The starting design is a 64-residue minibinder that has no confidently predicted pose on its target, a bacterial sensory rhodopsin transducer. All structures and binding outcomes here are computed, and none comes from an experiment.

Target: MNKEIGAKIWLIPDAYLPEIGDPNLPSHESTCILNVNDKPAKVKFTFYFEDRDPIESKEIIVLPERTWHVRLDKSEEILGVKLERNVPFAIKVESDVKIVVQHSRLDTRQPNLSYMTAIAWNVD

Starting design: QRYYYRVGGYYFEDYDDFQMAYTEWYERYGDEDDPDKGWVNDDDEEDIENFLEAYEEVMRRKNQ

Co-folded model of the target and the binder:
């Protein structure tokens, strides 16, 4: 088929932007995308909610042999989609070139901080 | 590392702004079936100008 490394569809069932918490280290989530191929990856997000229809992003490009840790607290300026804090959602990440996707969350609402990361579920 | 924060003689401080500009440039001028259209050519004045135009559009959208 093709000689690309990764997958073209990734699913993140649990996403959530906590309240800002520490303004010097704001709570956020990152969708981390790795493109190890020699072509730009055209990437689109779809956000799924418990109580409303899904929202599709505009496309972004992850450069060849690079990574982009997409801050979801900057989703409006990066993806054209405003994501509300304190609203649970889920993510589908689609790409025309195979990529690898990891998800992370930093929660600074408490002084002890909470950090989690997980590889997304790939379909291919 | 490639010069993703630099196009021609121009430098970009914010990584997200640079990536958004690359997306805009690729949407306008890219062609996945043409190896010469997958990347901004740092030696091609027209490619550089097109990238700068894309960057200005991204910044305009951010500032309304």
């Amino acid at each position: 088929m093709n000689k690309e490394i990764g997958a073209k569809i990734w699913l993140i069932p649990d996403a959530y932007l906590p309240e800002i918490g520490d303004p010097n280290l704001p709570s956020h989530e990152s969708t981390c995308i790795l493109n190890v191929n020699d072509k730009p990856a055209k990437v689109k997000f779809t956000f799924y909610f418990e109580d409303r229809d899904p929202i599709e992003s505009k496309e972004i490009i992850v450069l060849p042999e690079r990574t982009w840790h997409v801050r979801l607290d900057k989703s409006e300026e990066i993806l054209g989609v405003k994501l509300e804090r304190n609203v649970p959602f889920a993510i589908k990440v689609e790409s025309d070139v195979k990529i690898v996707v990891q998800h992370s969350r930093l929660d600074t609402r408490q002084p002890n901080l909470s950090y989690m990361t997980a590889i997304a579920w790939n379909v291919d | 590392q490639r010069y993703y924060y630099r196009v021609g003689g121009y430098y970009f401080e914010d990584y997200d702004d640079f990536q958004m500009a690359y997306t805009e440039w690729y949407e306008r001028y890219g062609d996945e079936d043409d190896p010469d259209k997958g990347w901004v050519n740092d030696d091609d004045e027209e490619d550089i100008e097109n990238f700068l135009e894309a960057y200005e559009e991204v910044m305009r959208r951010k500032n309304q």

Each design is built on and compared with the template, the best sequence so far, and its swaps carry forward only if it becomes the new template. Swapped residues always belong to the binder, and the partners they touch belong to the target.

## Design 1: positions 19 and 26

What does Gln19Trp/Tyr26Trp do? Both positions lie in the binder's first helix, and without a pose neither has known contacts.

Predicted binding is essentially unchanged. Two large aromatic rings offer more surface to bury, but the binder still finds no settled position.

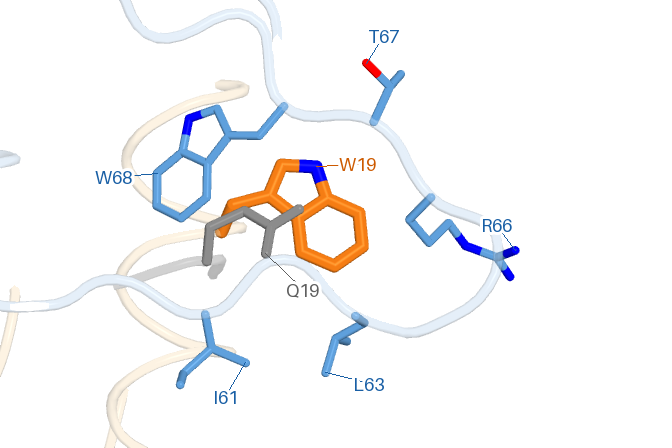
Gln19Trp near target Ile61, Leu63 and Trp68, with the old side chain gray, the new one orange and target residues blue. Only one of the repeated predictions is pictured each time, with dashes for its possible hydrogen bonds; the text counts only contacts that most of the models share.

## Design 2: positions 19 and 27

How does Gln19Asn/Glu27Leu fare? It shortens an amide and replaces an acid with a hydrophobic group, at first-helix positions with no assignable partners.

The predicted gain is large, and this becomes the template. The binder now docks, with Asn19 against Trp68 and Leu27 against Ile61. Leucine plausibly suits that nonpolar strand residue better than a charged glutamate does, though the two swaps are not separated.

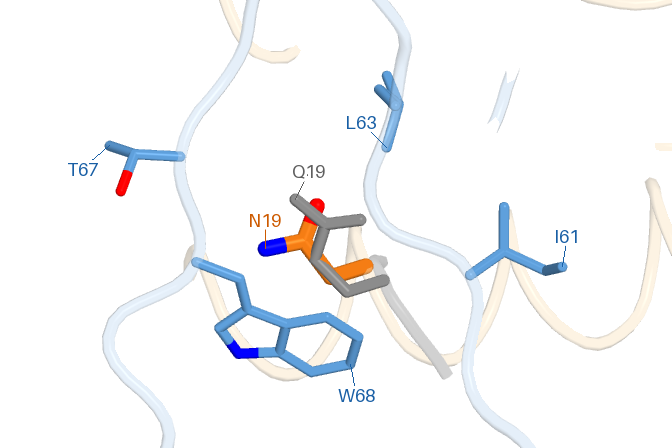
Gln19Asn beside target Ile61, Leu63, Thr67 and Trp68.

## Design 3: positions 18 and 19

Phe18 grazes Leu63, and Asn19 rests on Trp68. What follows from Phe18Ile/Asn19Arg?

This design is expected to be a weaker binder. Arg19 still meets Trp68, but Ile18 has no lasting contact. Binder Tyr22 also loses target Pro40 and Ile61, and binder Leu27 loses Ile61, which suggests that the helix has shifted.

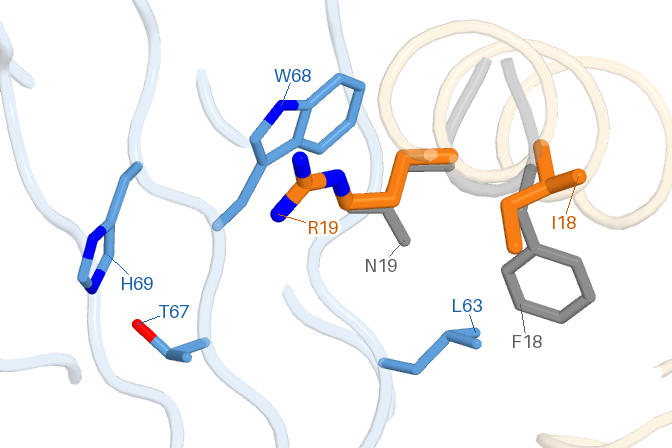
Phe18Ile and Asn19Arg with target Leu63, Thr67, Trp68 and His69.

## Design 4: positions 19 and 23

Thr23, in the first helix, lies against Ile60 and Ile61 and hydrogen-bonds to the Ile61 backbone, while Asn19 touches Trp68. What is the effect of Asn19Tyr/Thr23Met?

The model makes binding far less likely, and the pose becomes uncertain. Methionine lacks threonine's hydroxyl, and both newcomers are larger, so a lost hydrogen bond or crowding could be responsible.

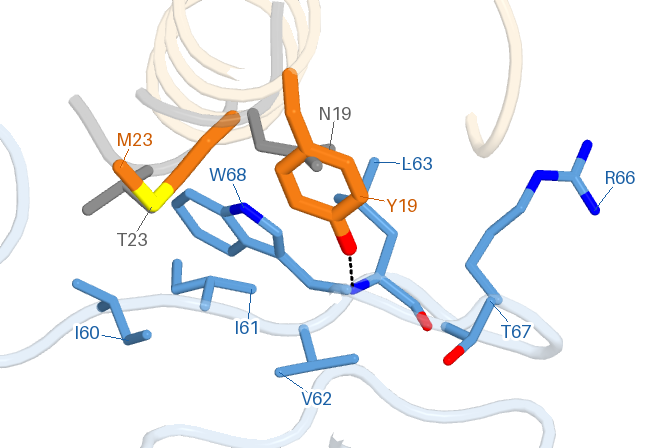
Asn19Tyr and Thr23Met near target Ile60, Ile61 and Trp68.

## Design 5: positions 16 and 22

What happens with Asp16Ser/Tyr22Gln in the first helix? Asp16 hydrogen-bonds to Trp68, forms a salt bridge with Lys74 and touches Ile78. Tyr22 covers target Pro40, Ile61 and Leu63.

A large predicted loss follows, with no reliable pose. Serine cannot supply the charge for the salt bridge, and glutamine has no ring to cover the nonpolar patch. Either could matter.

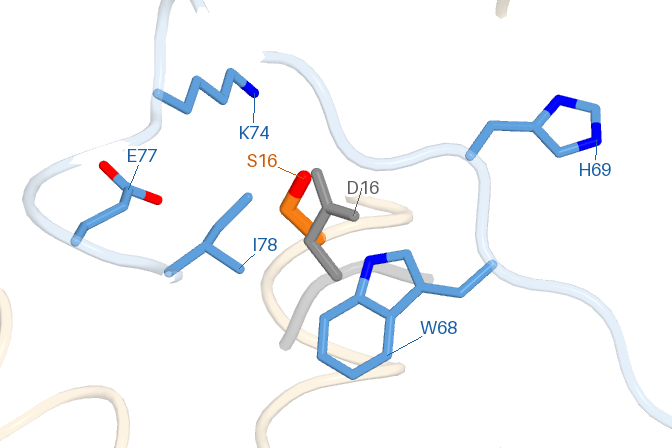
Asp16Ser among target Trp68, Lys74 and Ile78.

## Design 6: positions 16 and 20

Met20 nestles against Trp68, Glu77 and Ile78, one helical turn from Asp16 and its bonds to Trp68 and Lys74. Where does Asp16Val/Met20Arg lead?

It is predicted to diminish binding sharply, and the binder no longer docks convincingly. Valine can make neither of aspartate's polar bonds. Arginine might pair with Glu77, but would probably also bring charge against the hydrophobic Trp68 and Ile78.

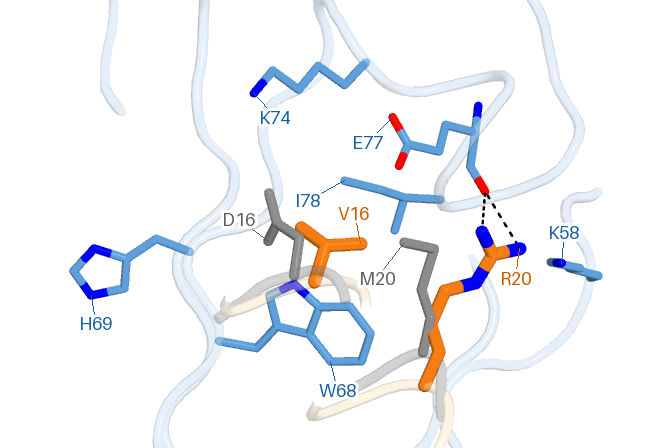
Asp16Val and Met20Arg with target Trp68, Lys74, Glu77 and Ile78.

## Design 7: positions 15, 26 and 32

How does Tyr15Trp/Tyr26Phe/Glu32Lys compare? In the first helix, Tyr15 leans on Trp68 and hydrogen-bonds to the backbone of Thr67 and Trp68, while Tyr26 touches target Pro40 and Ile61. Glu32, in a loop, sits near the like-charged Asp96.

Together the swaps are expected to hurt. Phe26 keeps both partners and Lys32 meets Asp96, but Trp15 makes no steady contact and binder Tyr22 leaves target Pro40. Those losses may outweigh the relief of charge repulsion.

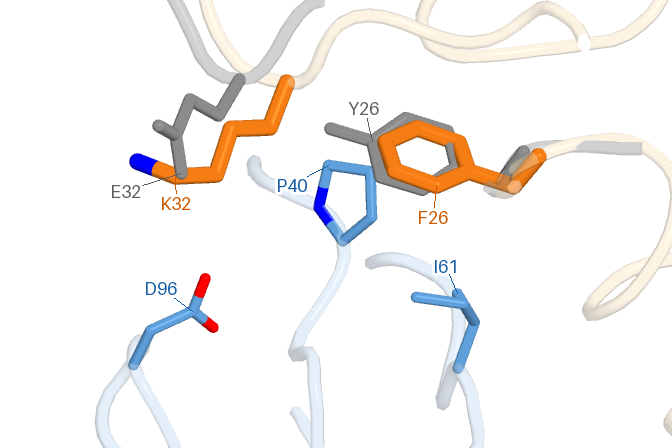
Tyr26Phe and Glu32Lys with target Pro40, Ile61 and Asp96.

## Design 8: positions 2, 15 and 19

What comes of Arg2Pro/Tyr15Gln/Asn19Gln? Arg2 is a loop residue with no regular partner, Tyr15 bonds to the backbone of Thr67 and Trp68, and Asn19 contacts Trp68.

The result is a predicted loss. Pro2 stays out of contact and Gln15 only brushes Thr67. Gln19 keeps Trp68 and adds a hydrogen bond to the Thr67 backbone, but binder Tyr22 comes off target Pro40 and Ile61. The new bond may not repay that packing.

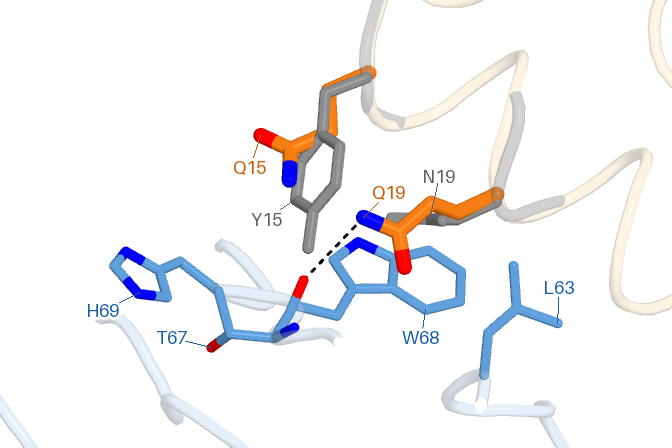
Tyr15Gln and Asn19Gln beside target Thr67 and Trp68.

## Design 9: positions 22 and 26

Tyr22 and Tyr26 share target Pro40 and Ile61, with Tyr22 also reaching Leu63. What does Tyr22His/Tyr26Leu do?

This is expected to be a much weaker binder, and it has no dependable pose. Histidine is smaller and more polar, and leucine has no flat ring, so the pair probably covers this hydrophobic surface poorly.

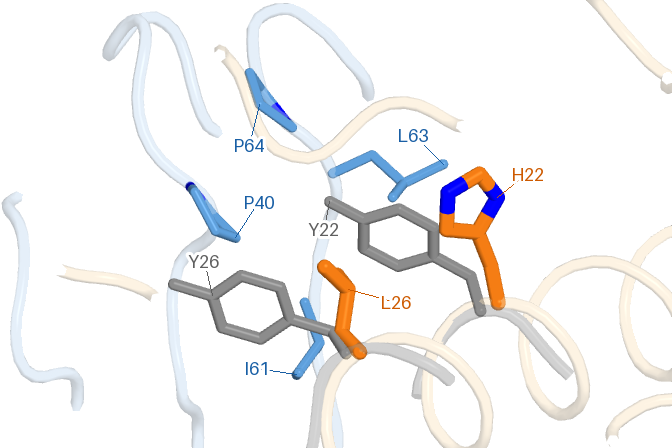
Tyr22His and Tyr26Leu near target Pro40, Ile61 and Leu63.

## Design 10: positions 15 and 38

Binder Gly38, in a loop, only skims target Pro40 and Pro64, while Tyr15 packs against Trp68 and makes two backbone hydrogen bonds. How does Tyr15Ser/Gly38Tyr fare?

The pair is predicted to boost binding and enters the template. Tyr38 lies against target Lys39 and Pro40, while Ser15 hardly reaches Trp68. Binder Asp14 gains a salt bridge to Lys74 and Asp16 packs against that lysine, though Tyr22 loses target Pro40. The added ring, a good match for proline, may explain the gain. Tyr15's hydrogen bonds appear dispensable here.

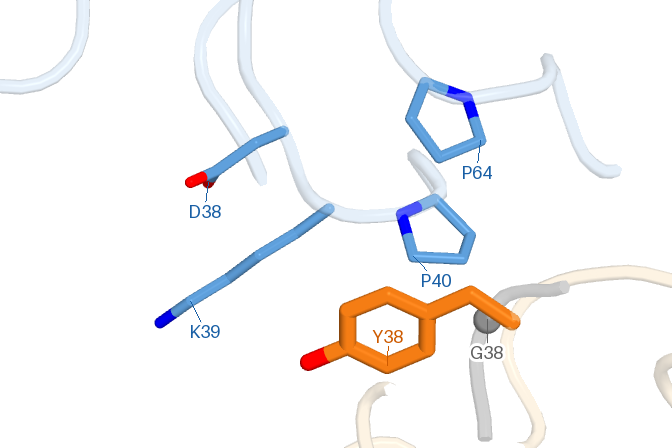
Gly38Tyr beside target Asp38, Lys39, Pro40 and Pro64.

## Design 11: positions 19 and 23

What is the effect of Asn19Met/Thr23Asn? Asn19 touches Trp68, and Thr23 both packs against Ile60 and Ile61 and bonds to the Ile61 backbone.

By the model, this design is less likely to bind. Met19 keeps Trp68, and Asn23 keeps the hydrogen bond but trades Ile60 for Trp68. Binder Tyr22 loses Ile61 and Tyr38 loses target Lys39. New contacts, including a salt bridge from binder Glu32 to Lys42, apparently do not compensate.

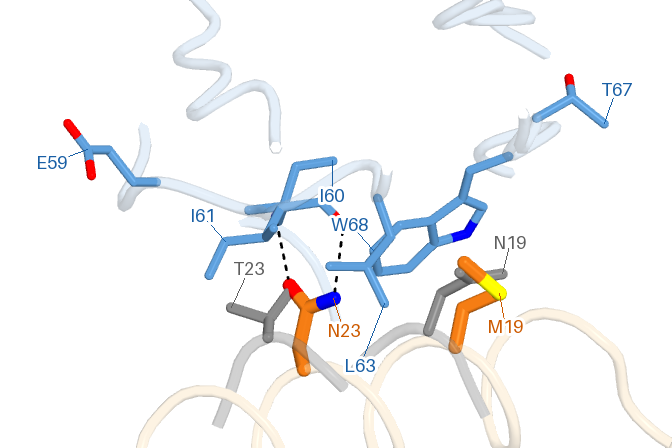
Asn19Met and Thr23Asn with target Ile60, Ile61 and Trp68.

## Design 12: positions 32, 39 and 40

Among the binder's loop residues, Glu32 is close to the acidic Asp96, Trp39 touches Leu63, and Val40 has no steady partner. What follows from Glu32Pro/Trp39Tyr/Val40Pro?

The trio gives a predicted gain and is carried into the template. Pro32 makes a backbone hydrogen bond to target Lys39, Tyr39 keeps Leu63, and binder Pro40 stays out of contact. The added contacts with Lys74 from design 10 disappear. Less repulsion and a stiffer loop are plausible causes, but no single swap can take the credit.

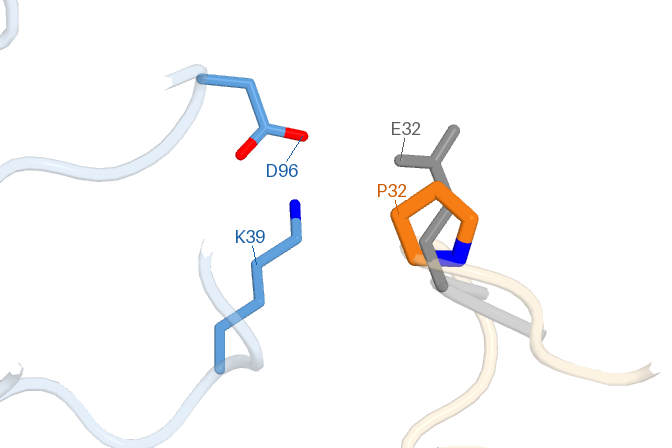
Glu32Pro with target Lys39 and Asp96.

## Design 13: positions 16 and 27

What happens with Asp16Ser/Leu27Tyr? Asp16 bonds to Trp68 and Lys74, and Leu27 rests on Ile61.

The swaps are expected to hurt badly. Ser16 only grazes Trp68 and Ile78, and Tyr27 finds no stable contact. The helix seems to lose its hold at two well-separated points.

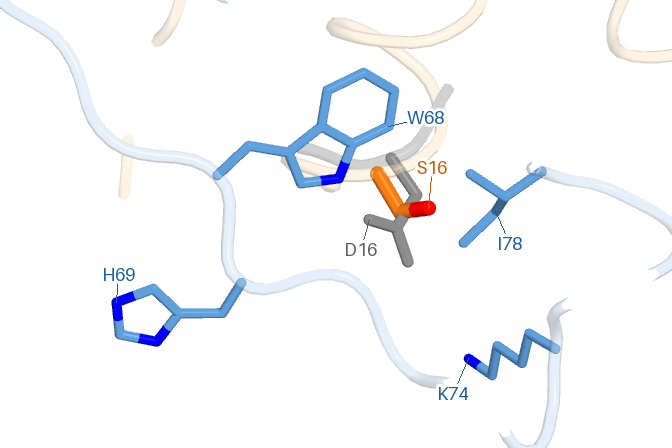
Asp16Ser with target Trp68, His69, Lys74 and Ile78.

## Design 14: positions 18 and 22

Phe18 lightly touches Leu63, while Tyr22 now spans Ile61 and Leu63. How does Phe18Tyr/Tyr22Val compare?

It is predicted to diminish binding. Tyr18 loses touch with the target and Val22 keeps only Leu63, probably being too short to reach Ile61 as well. Binder Asp14 regains its salt bridge to Lys74, which is not enough.

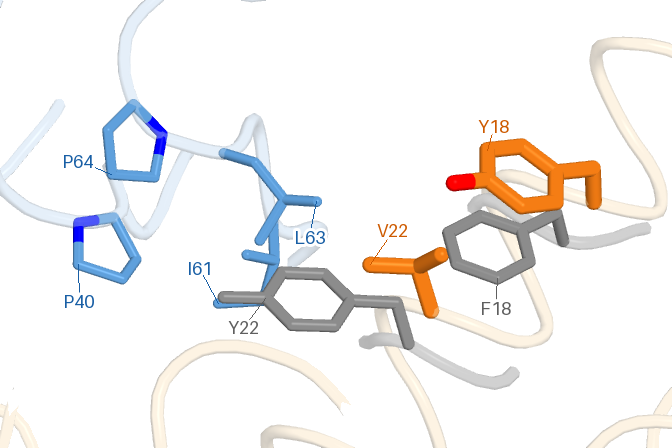
Phe18Tyr and Tyr22Val near target Ile61 and Leu63.

## Design 15: positions 27 and 38

Where does Leu27Glu/Tyr38Val lead? Leu27 contacts Ile61, and binder Tyr38 covers target Lys39 and Pro40.

The predicted loss is large. Glu27 leaves Ile61 and just brushes Glu59, another acid. Val38 touches target Pro40 and Pro64, and binder Asp33 gains a salt bridge to target Lys39. The missing leucine packing is a likely cause, though the smaller residue at 38 may contribute.

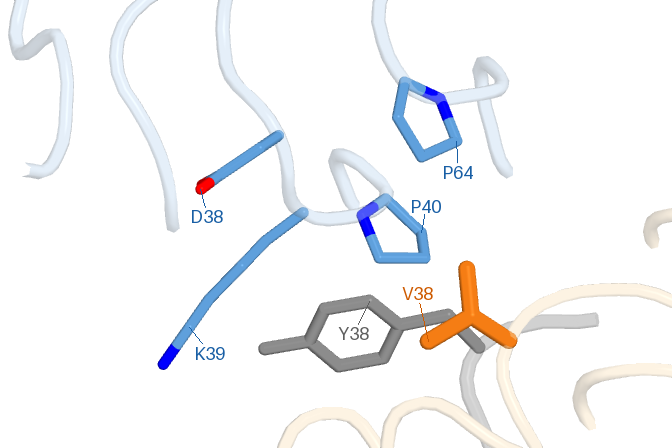
Tyr38Val beside target Lys39, Pro40 and Pro64.

## Design 16: positions 23 and 27

Thr23 and Leu27 both meet Ile61, with Thr23 also touching Ile60 and bonding to the Ile61 backbone. What does Thr23Asn/Leu27Glu do?

The model rates it far less likely to bind. Asn23 preserves all of threonine's contacts and adds Trp68, whereas Glu27 holds on to nothing. That points toward position 27, as in design 15, without isolating it.

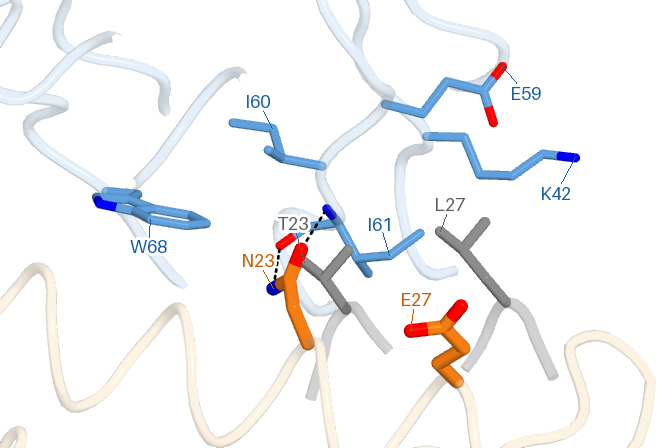
Thr23Asn and Leu27Glu with target Glu59, Ile60, Ile61 and Trp68.

## Design 17: positions 23 and 62

Lys62, in the binder's second helix, lies against Glu77, while Thr23 engages Ile60 and Ile61. What comes of Thr23Pro/Lys62Arg?

A much weaker binder is expected, with no trustworthy pose. Arginine keeps the positive charge, so proline is the likelier cause: it removes the hydrogen-bonding hydroxyl and tends to kink a helix.

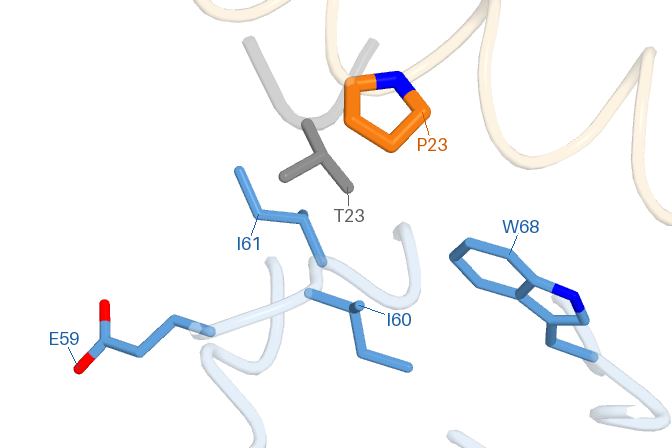
Thr23Pro near target Ile60, Ile61 and Trp68.

## Design 18: positions 27 and 62

How does Leu27Trp/Lys62Ala fare? Leu27 packs against Ile61, and Lys62 against Glu77.

The pair is predicted to diminish binding greatly. Trp27 moves onto Lys42 and Glu59, and Ala62 scarcely reaches Glu77. Like tyrosine and glutamate at 27, tryptophan fails to keep Ile61, suggesting that both shape and hydrophobicity count there. Losing the lysine's charge may add to the cost.

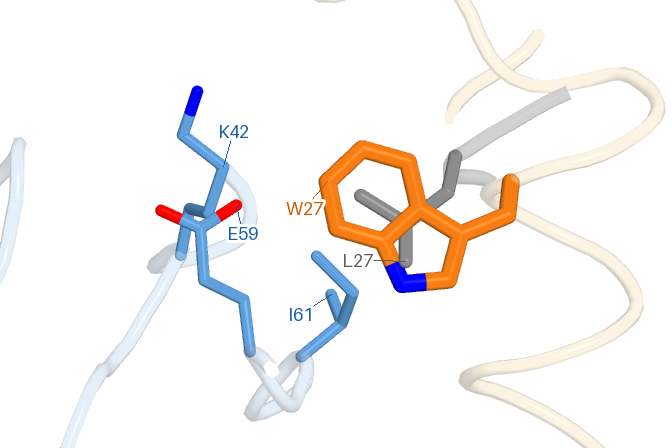
Leu27Trp with target Lys42, Glu59 and Ile61.

## What the target wants

The best overall is design 12, which carries Tyr15Ser/Gln19Asn/Glu27Leu/Glu32Pro/Gly38Tyr/Trp39Tyr/Val40Pro. It has a confidently modelled interface and is expected to be a far stronger binder than the start.

Final design: QRYYYRVGGYYFEDSDDFNMAYTEWYLRYGDPDDPDKYYPNDDDEEDIENFLEAYEEVMRRKNQ

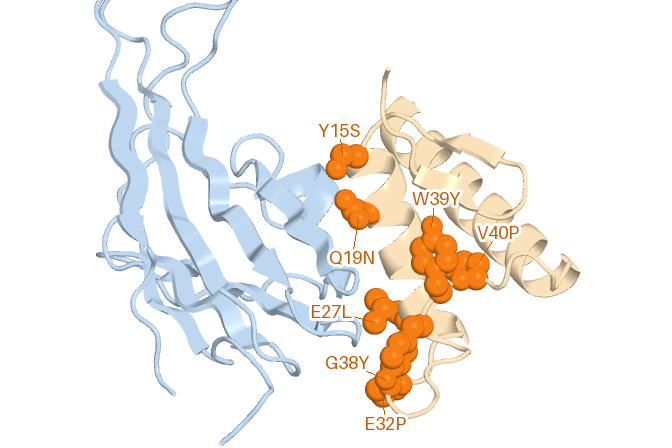
The final complex, with the target pale blue, the binder pale orange and side chains that differ from the start as orange spheres.

The predictions favor a helix that covers target Ile61 and its nonpolar neighbors, using aromatic rings at binder 22 and 26, a compact hydrogen-bonding threonine at 23 and leucine at 27. Toward target Trp68, they favor aspartate at 16, which also pairs with Lys74, a small amide at 19 and a flexible hydrophobic methionine at 20. In the binder's loop, the preferred combination has proline at 32 and tyrosines at 38 and 39, against target Lys39, Pro40 and Leu63. Binder Lys62 adds a contact with Glu77.

Because swaps always came in groups, each preference is an inference. The predictions argue against removing the charge at 16, enlarging 19, shrinking the ring at 22, replacing the threonine at 23, or putting an acid or a bulky aromatic at 27. Extra salt bridges at the edges do not appear to make up for lost packing on target Ile61.